# Side-chain changes in a minibinder against a pyruvate carboxyltransferase domain-containing protein

The target is a pyruvate carboxyltransferase domain-containing protein.

Target sequence: MGAYEVAISDTIGIAHPAQVASVLDEVTKRVPLERIALHFHDTRGTALANVLMALQLGVKTFDASAGGLGGCPYAPGATGNLATEDLLYMLNGFGIETGVSLEKVLAASGFMEQKIGHPLASRYAAAQKATHGS

Starting binder sequence: RKRALALASRNNVYFVDVDDGRVTVYRADLRDDGEPTELPDFDGDDVTVEAAREGSRRYFRIRRGDDELLVPAGQTIEVR

The two are predicted to dock like this:
Amino acid sequence: MGAYEVAISDTIGIAHPAQVASVLDEVTKRVPLERIALHFHDTRGTALANVLMALQLGVKTFDASAGGLGGCPYAPGATGNLATEDLLYMLNGFGIETGVSLEKVLAASGFMEQKIGHPLASRYAAAQKATHGS
Amino acid sequence: RKRALALASRNNVYFVDVDDGRVTVYRADLRDDGEPTELPDFDGDDVTVEAAREGSRRYFRIRRGDDELLVPAGQTIEVR
Repeated sequence: MGAYEVAISDTIGIAHPAQVASVLDEVTKRVPLERIALHFHDTRGTALANVLMALQLGVKTFDASAGGLGGCPYAPGATGNLATEDLLYMLNGFGIETGVSLEKVLAASGFMEQKIGHPLASRYAAAQKATHGS
Repeated sequence: RKRALALASRNNVYFVDVDDGRVTVYRADLRDDGEPTELPDFDGDDVTVEAAREGSRRYFRIRRGDDELLVPAGQTIEVR
């Protein structure tokens, strides 16, 4: 019967882990944990820490984007979304299965990096490029 | 000058490249080899990309003439 999902977004990237814990405590009074999805922007570098806090509290659904792309197409240099590559690397390190291949996401975003002519926001992608493109 | 959006569904990644009013859309099927291929139905200066919302979820609506592609904003990762 899981016909609905409540998505909670930090679109300006201001959230930190203590705030995540506080928000989840309040939301779970009305919404079961399995119905919650979290969307963190990485503007201030806290997205993975926020995911880790939420993961430890039982949240199992998180939004991200390949290469960290996605924002306004007319705002150059704007980086907001948590990069899927960075998230998958962390989750894979815990032995968590997601059904999404880090290698295939990296291949797709690597193609797009060449098309746009500037580095992706993904730190994992930047590290892999340095290893293979030095 | 090129600008790009990455839009994703659970099994696909879409890239929207905007260059001086021309839009090109690529799709990578993550169940396959992940190699992006151009979507010719959504290539040109007559393609529009608009943000849309349905409930608590955000989407992008990509249109060219009568053709439409609705893509969730972002990629949903479920922990198993």

All structures and effects on binding described here are computed predictions, plausible but not measured.

## 1. R58P and I77R

R58P with I77R is predicted to impair binding relative to the starting design. I77, in the binder's last strand, pairs its backbone with target F62 and rests against target L87, L88, T98 and V100. Arginine gives up all of this for a salt bridge to target E5, probably because its charge is poorly suited to a largely nonpolar pocket. Binder P58 moves closer to target H39, but proline may also disturb its strand, so either change could contribute. The starting design remains the current lead.

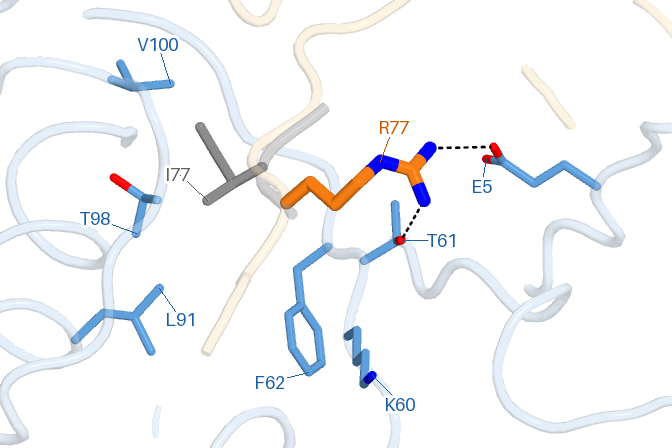
I77R near target E5, F62, T98 and V100, with the old side chain in gray, the new one in orange and target residues in blue. These views use one predicted model apiece and draw its polar contacts as dashes; the description keeps to bonds found in a majority of the models.

## 2. L5R and L30Y

If we introduce L5R and L30Y, we expect looser binding. Binder L5 lies against a target loop at G70, G71 and P73, whereas arginine only grazes L69 and G70. Binder Y30 keeps the leucine's contact with target K104 but loses V105. Both changes thus reduce nonpolar contact, and a new salt bridge from binder D33 to target K104 apparently does not compensate.

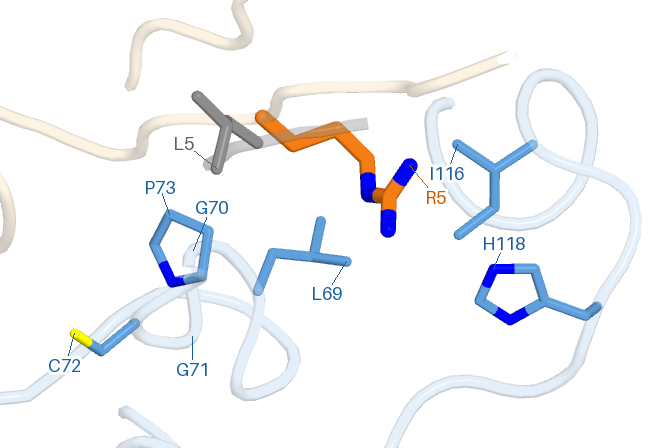
L5R beside target L69, G70, G71 and P73.

## 3. A6M, D32N, P36L and R57Q

With A6M, D32N, P36L and R57Q introduced, predicted affinity falls sharply. Binder N32 and L36 preserve their predecessors' contacts, and M6 adds packing against target A66 and a backbone hydrogen bond to G70, although binder L5 loses that glycine. The clearest loss is at binder position 57, where neutral glutamine cannot replace the salt bridges to target E5 and D63. This is a plausible cause, but the mutant does not isolate it.

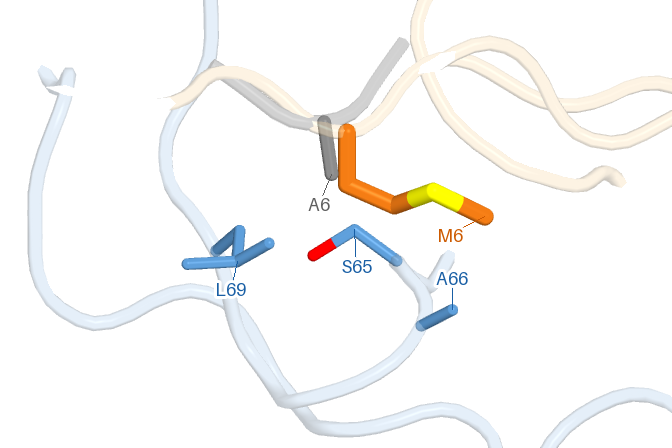
A6M with target S65, A66 and L69.

## 4. G74A and T76M

If the binder undergoes G74A and T76M, the complex is predicted to form more readily. Binder G74 hardly reaches target A64, while the methyl group of alanine settles against target D63. Binder M76 forfeits the threonine's hydrogen bond to D63 and lies loosely over target E5, T61, F62 and D63. These contacts do not clearly explain the gain, and neither change can be credited alone. Both are carried forward in the current lead.

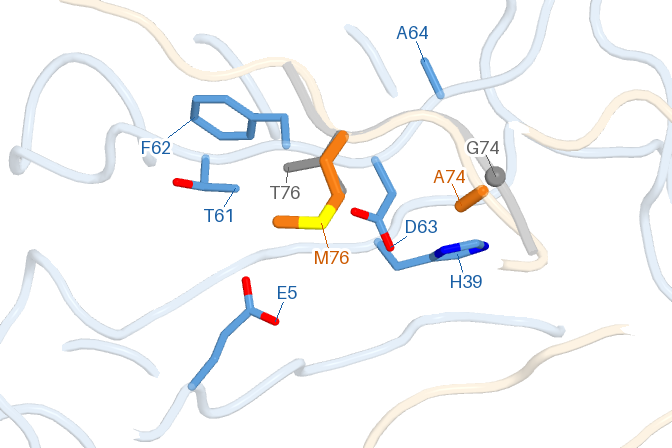
T76M and G74A near target E5, T61, F62, D63 and A64.

## 5. L5K, I77T, E78G and R80H

The predicted effect of L5K, I77T, E78G and R80H is a large impairment. Binder T77 still pairs with target F62 and touches T98, but loses L87 and V100, as might be expected of a shorter, more polar side chain. Binder H80 loses the backbone bond to target E97, and K5 leaves target G70. Binder E78 has little contact to lose, though glycine may loosen its strand. The whole binder also shifts on the target, making the causes hard to separate.

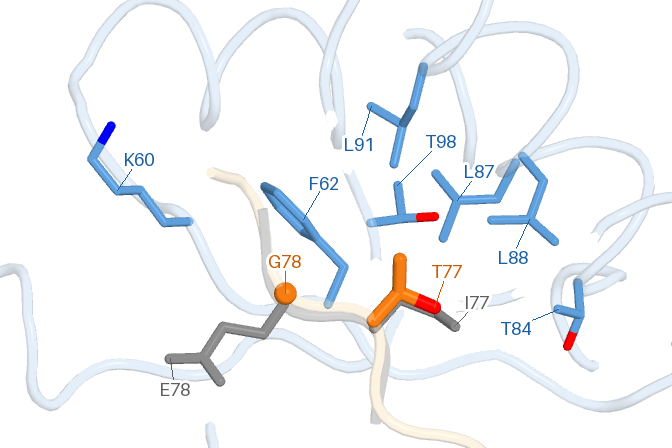
I77T and E78G with target K60, F62, L87 and T98.

## 6. L30M, R31Q, Q75R and V79L

Introducing L30M, R31Q, Q75R and V79L gives looser predicted binding. In the current lead, Q75 hydrogen-bonds to target A64 and T84, while V79 pairs with the backbone of target K60 and nestles among L55, L91 and I96. Arginine and leucine retain only glancing contacts, suggesting that they fit poorly and lift this stretch of the binder away. Binder M30 gains a backbone hydrogen bond with target K104 but loses V105, and position 31 stays peripheral.

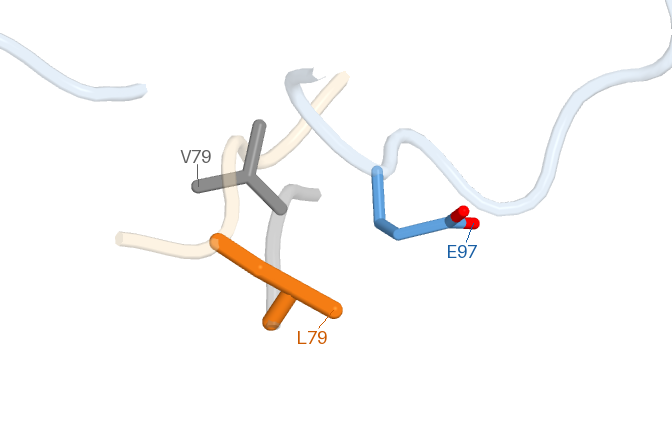
V79L near target E97, with the old binder laid onto the new pose.

## 7. E35T and G44V

With E35T and G44V in place, computed affinity drops steeply. Both positions lie in binder loops, and neither makes a stable contact with the target before or after. An effect on loop shape is possible, but the contacts do not explain the result.

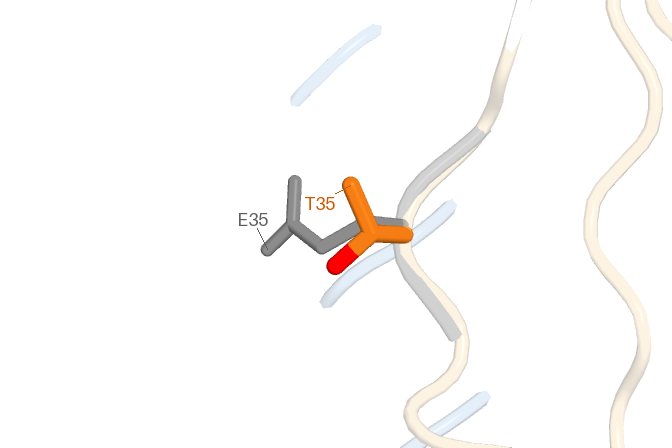
E35T, with no target residue close enough to be drawn.

## 8. F42Y and G44V

A binder carrying F42Y and G44V is expected to form its complex much less readily. Position 42, in the binder's fourth strand, is away from the interface, as is position 44. A hydrogen bond from binder S56 to the backbone of target E5 disappears, which suggests an indirect effect. This mutant shares G44V with the previous one, but neither tests it alone.

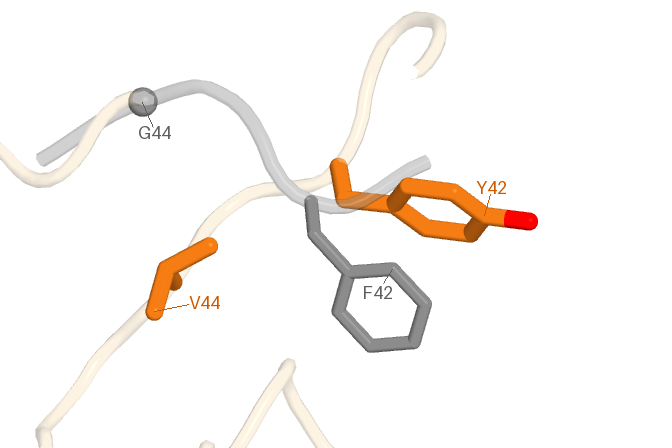
F42Y and G44V, with no target residue near enough to show.

## 9. R57L and I77V

R57L with I77V is a probable impairment, according to the prediction. Leucine at binder position 57 loses the salt bridges to target E5 and D63 and finds no replacement. V77, one carbon smaller than isoleucine, keeps target F62, L87 and T98 but no longer reaches V100. Lost charge pairing and a less completely filled pocket are both reasonable explanations.

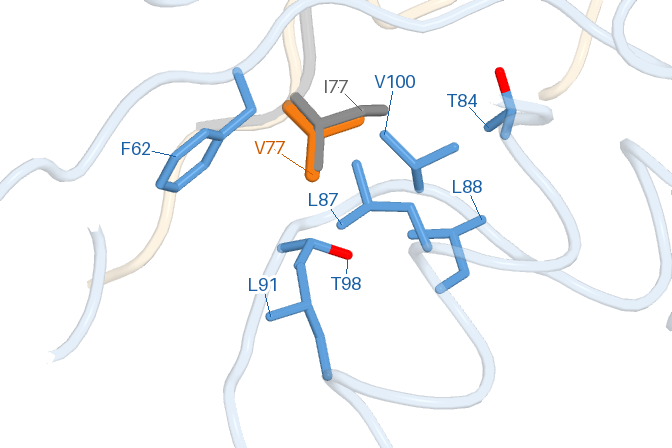
I77V among target F62, L87, T98 and V100.

## 10. A28M, L30F, P36A and R80F

If we make A28M, L30F, P36A and R80F, modelled binding loosens. The larger side chains do add contacts: binder M28 covers target A108, F111 and M112, F30 reaches target V100, and F80 reaches target T98. However, binder A36 loses target A108, binder A4 loses target L69, and binder A6 and F15 lose target A66. Extra bulk against the target helix may be displacing neighbouring groups, so added local packing need not improve the overall fit.

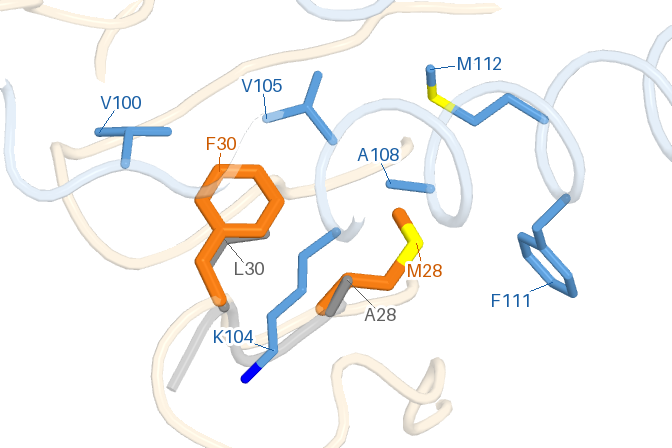
L30F and A28M against target V100, K104, V105, A108, F111 and M112.

## 11. D32Y and Q75G

With D32Y and Q75G introduced, predicted affinity holds steady. Binder Y32 loses the backbone hydrogen bond with target K104. G75 loses the glutamine's hydrogen bond and packing with target T84, yet still pairs with the backbone of A64. This suggests that strand pairing matters more at binder position 75 than the side chain does. The current lead is retained.

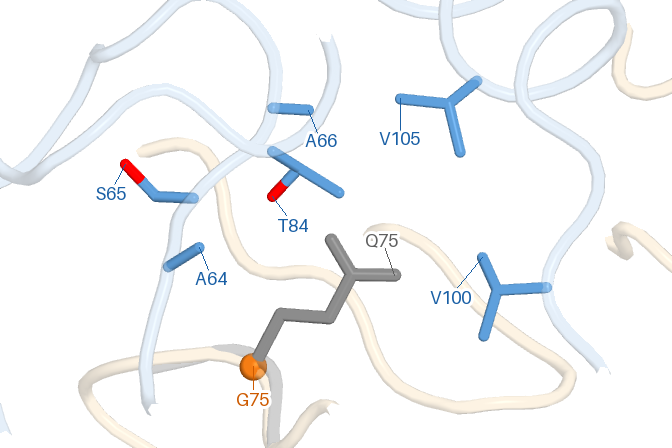
Q75G beside target A64, S65, A66 and T84.

## 12. V13F and M76F

If the binder undergoes V13F and M76F, the complex is predicted to form far less readily. Both rings turn light contacts into closer ones, binder F13 with target A66 and V105, and binder F76 with target D63. The contacts offer no clear reason for the decline. A rigid ring may be costly beside a charged aspartate, or the added bulk may strain the binder's sheet.

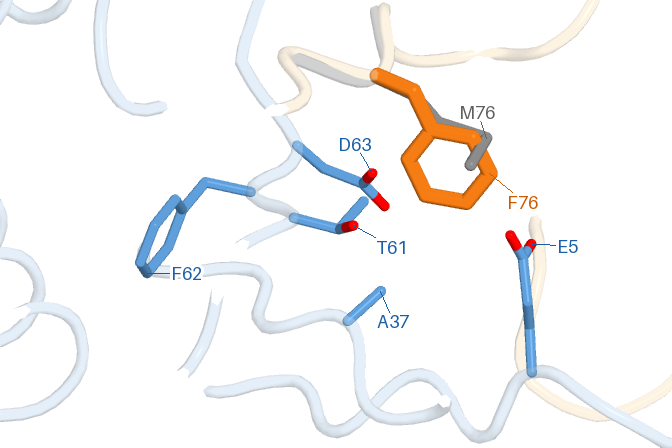
M76F near target E5, A37, T61 and D63.

## 13. K2D and Q75H

K2D with Q75H is predicted to make little difference. Binder H75 reproduces the glutamine's backbone pairing with target A64 and its hydrogen bond and packing with T84, consistent with one polar side chain standing in for another. At binder position 2, aspartate trades contacts with target K115 and I116 for a hydrogen bond to the backbone of target G70. Neither change is carried forward.

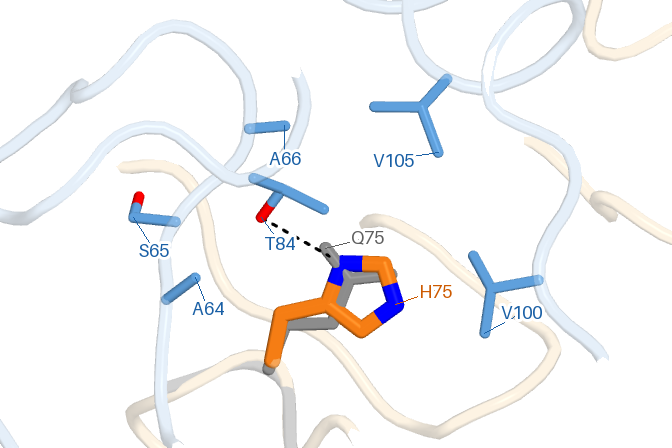
Q75H with target A64, T84 and V100.

## 14. F15Y, D33G, I77V and E78I

If we introduce F15Y, D33G, I77V and E78I, we expect much looser binding. Binder F15 sits in a mostly nonpolar site formed by target A66, L69, A108, S109 and M112. Tyrosine lies instead against M112, K115 and I116, perhaps because the original site cannot accommodate its hydroxyl. Binder V77 again loses target V100, while binder positions 33 and 78 remain marginal. The displaced ring is the most conspicuous difference, though its share of the loss is unknown.

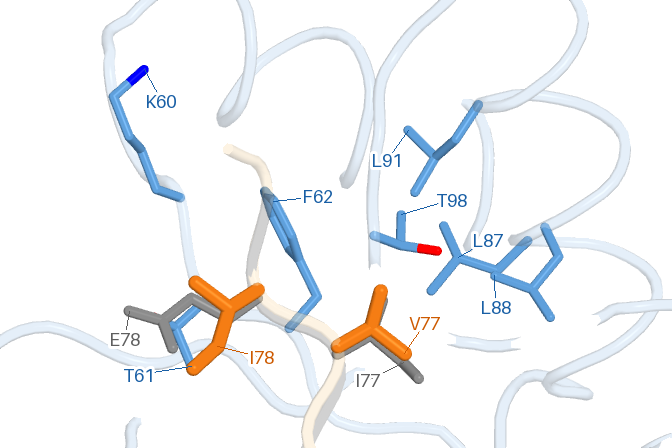
I77V and E78I near target K60, T61, F62, L87 and T98.

## 15. R3A and L30I

With R3A and L30I introduced, modelled affinity falls. Alanine at binder position 3 no longer reaches target P73. Binder I30 keeps target V105 but loses K104, possibly because branching nearer the backbone alters its reach. Each change removes a packing contact, and either could account for the decline.

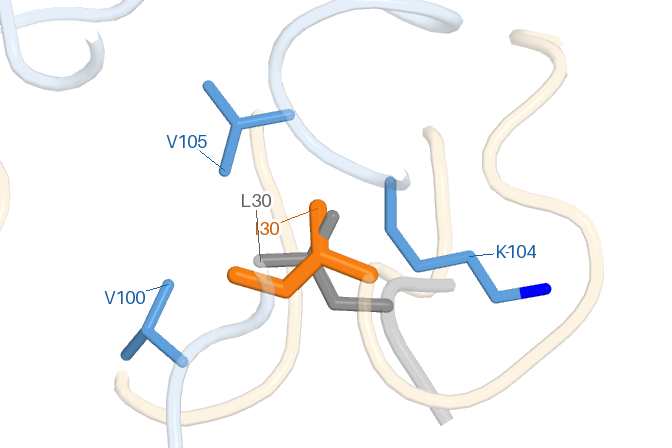
L30I beside target V100, K104 and V105.

## 16. L5S and R80Q

After L5S and R80Q, the complex is expected to form more readily. Binder S5 only skims target L69, G70 and G71, and Q80 keeps the arginine's backbone bond and packing with target E97. The gains appear elsewhere: binder R10 meets target V100, N11 hydrogen-bonds to the backbone of target G99, and I77 adds target T84. Binder K2 and A4 lose contacts, so the binder may be settling slightly differently. This mutant becomes the current lead.

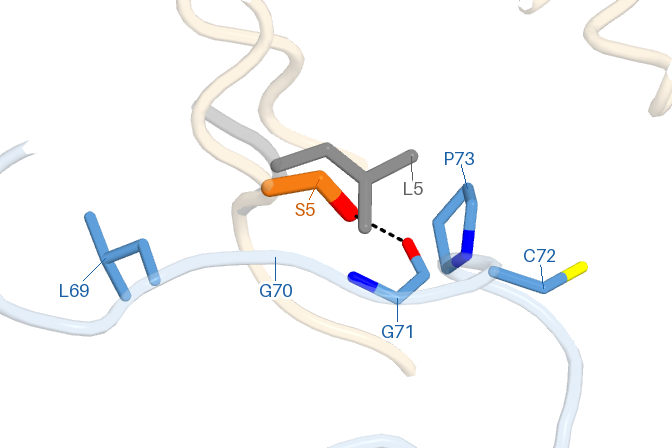
L5S next to target L69, G70, G71 and P73.

## 17. P40A, G44V, D45R and A74G

The prediction for P40A, G44V, D45R and A74G is a probable improvement. Binder positions 40, 44 and 45 make no lasting target contact, and restoring G74 removes the alanine's packing against target D63. That aspartate switches its salt bridge from binder R57 to R58, while binder D17 gains target M112 and Y26 hydrogen-bonds to target K115. These rearrangements may explain the gain, but cannot be traced to one change. G44V, earlier present in two much poorer mutants, is evidently tolerated in this setting. All four changes are kept.

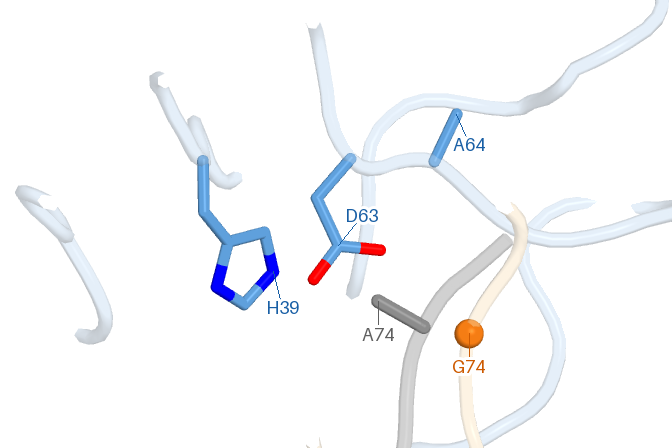
A74G near target H39, D63 and A64.

## The resulting design and its interface

Mutant 17 is the best design overall and is predicted to bind far better than the start, with a confidently modelled interface. It carries L5S, P40A, G44V, D45R, T76M and R80Q.

Final binder sequence: RKRASALASRNNVYFVDVDDGRVTVYRADLRDDGEPTELADFDVRDVTVEAAREGSRRYFRIRRGDDELLVPAGQMIEVQ

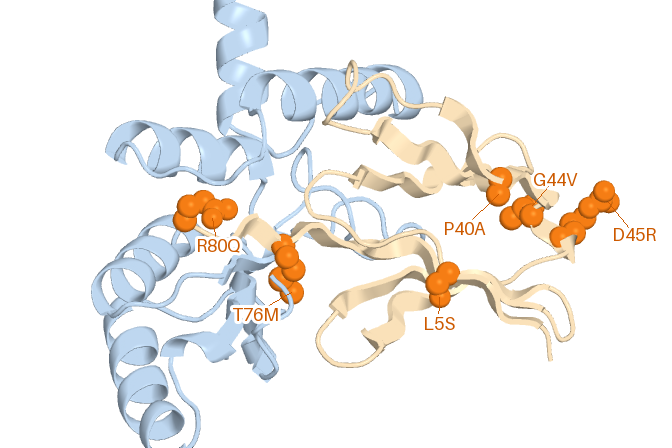
The whole final complex, with the target in pale blue, the binder in pale orange and side chains that differ from the start as orange spheres.

The predictions favor a binder whose C-terminal segment pairs backbone to backbone with the target, joining binder positions 75, 77, 79 and 80 to target A64, F62, K60 and E97, respectively. Isoleucine at 77 and valine at 79 appear well sized for the adjoining hydrophobic pockets. Position 75 accepts glutamine, histidine or glycine, all of which keep the pairing, while M76 and Q80 each accompany a predicted gain.

Along the target helix from K104 to K115, the favored binder residues are F15, Y26, L30 and P36, which supply mainly aromatic and aliphatic packing. Near target D63 the predictions favor an arginine partner, from binder position 57 or 58. Beside the target's glycine-rich loop, a small serine suffices at binder position 5.

Because every mutant combines changes, the cautions are inferences. The predictions disfavor smaller or charged residues at binder position 77, leucine at 79, arginine at 75, tyrosine at 15, long basic side chains at 5, neutral replacements for R57 and every tested substitute for L30. They also disfavor bulk such as paired phenylalanines at 13 and 76, even where it adds contact with the target.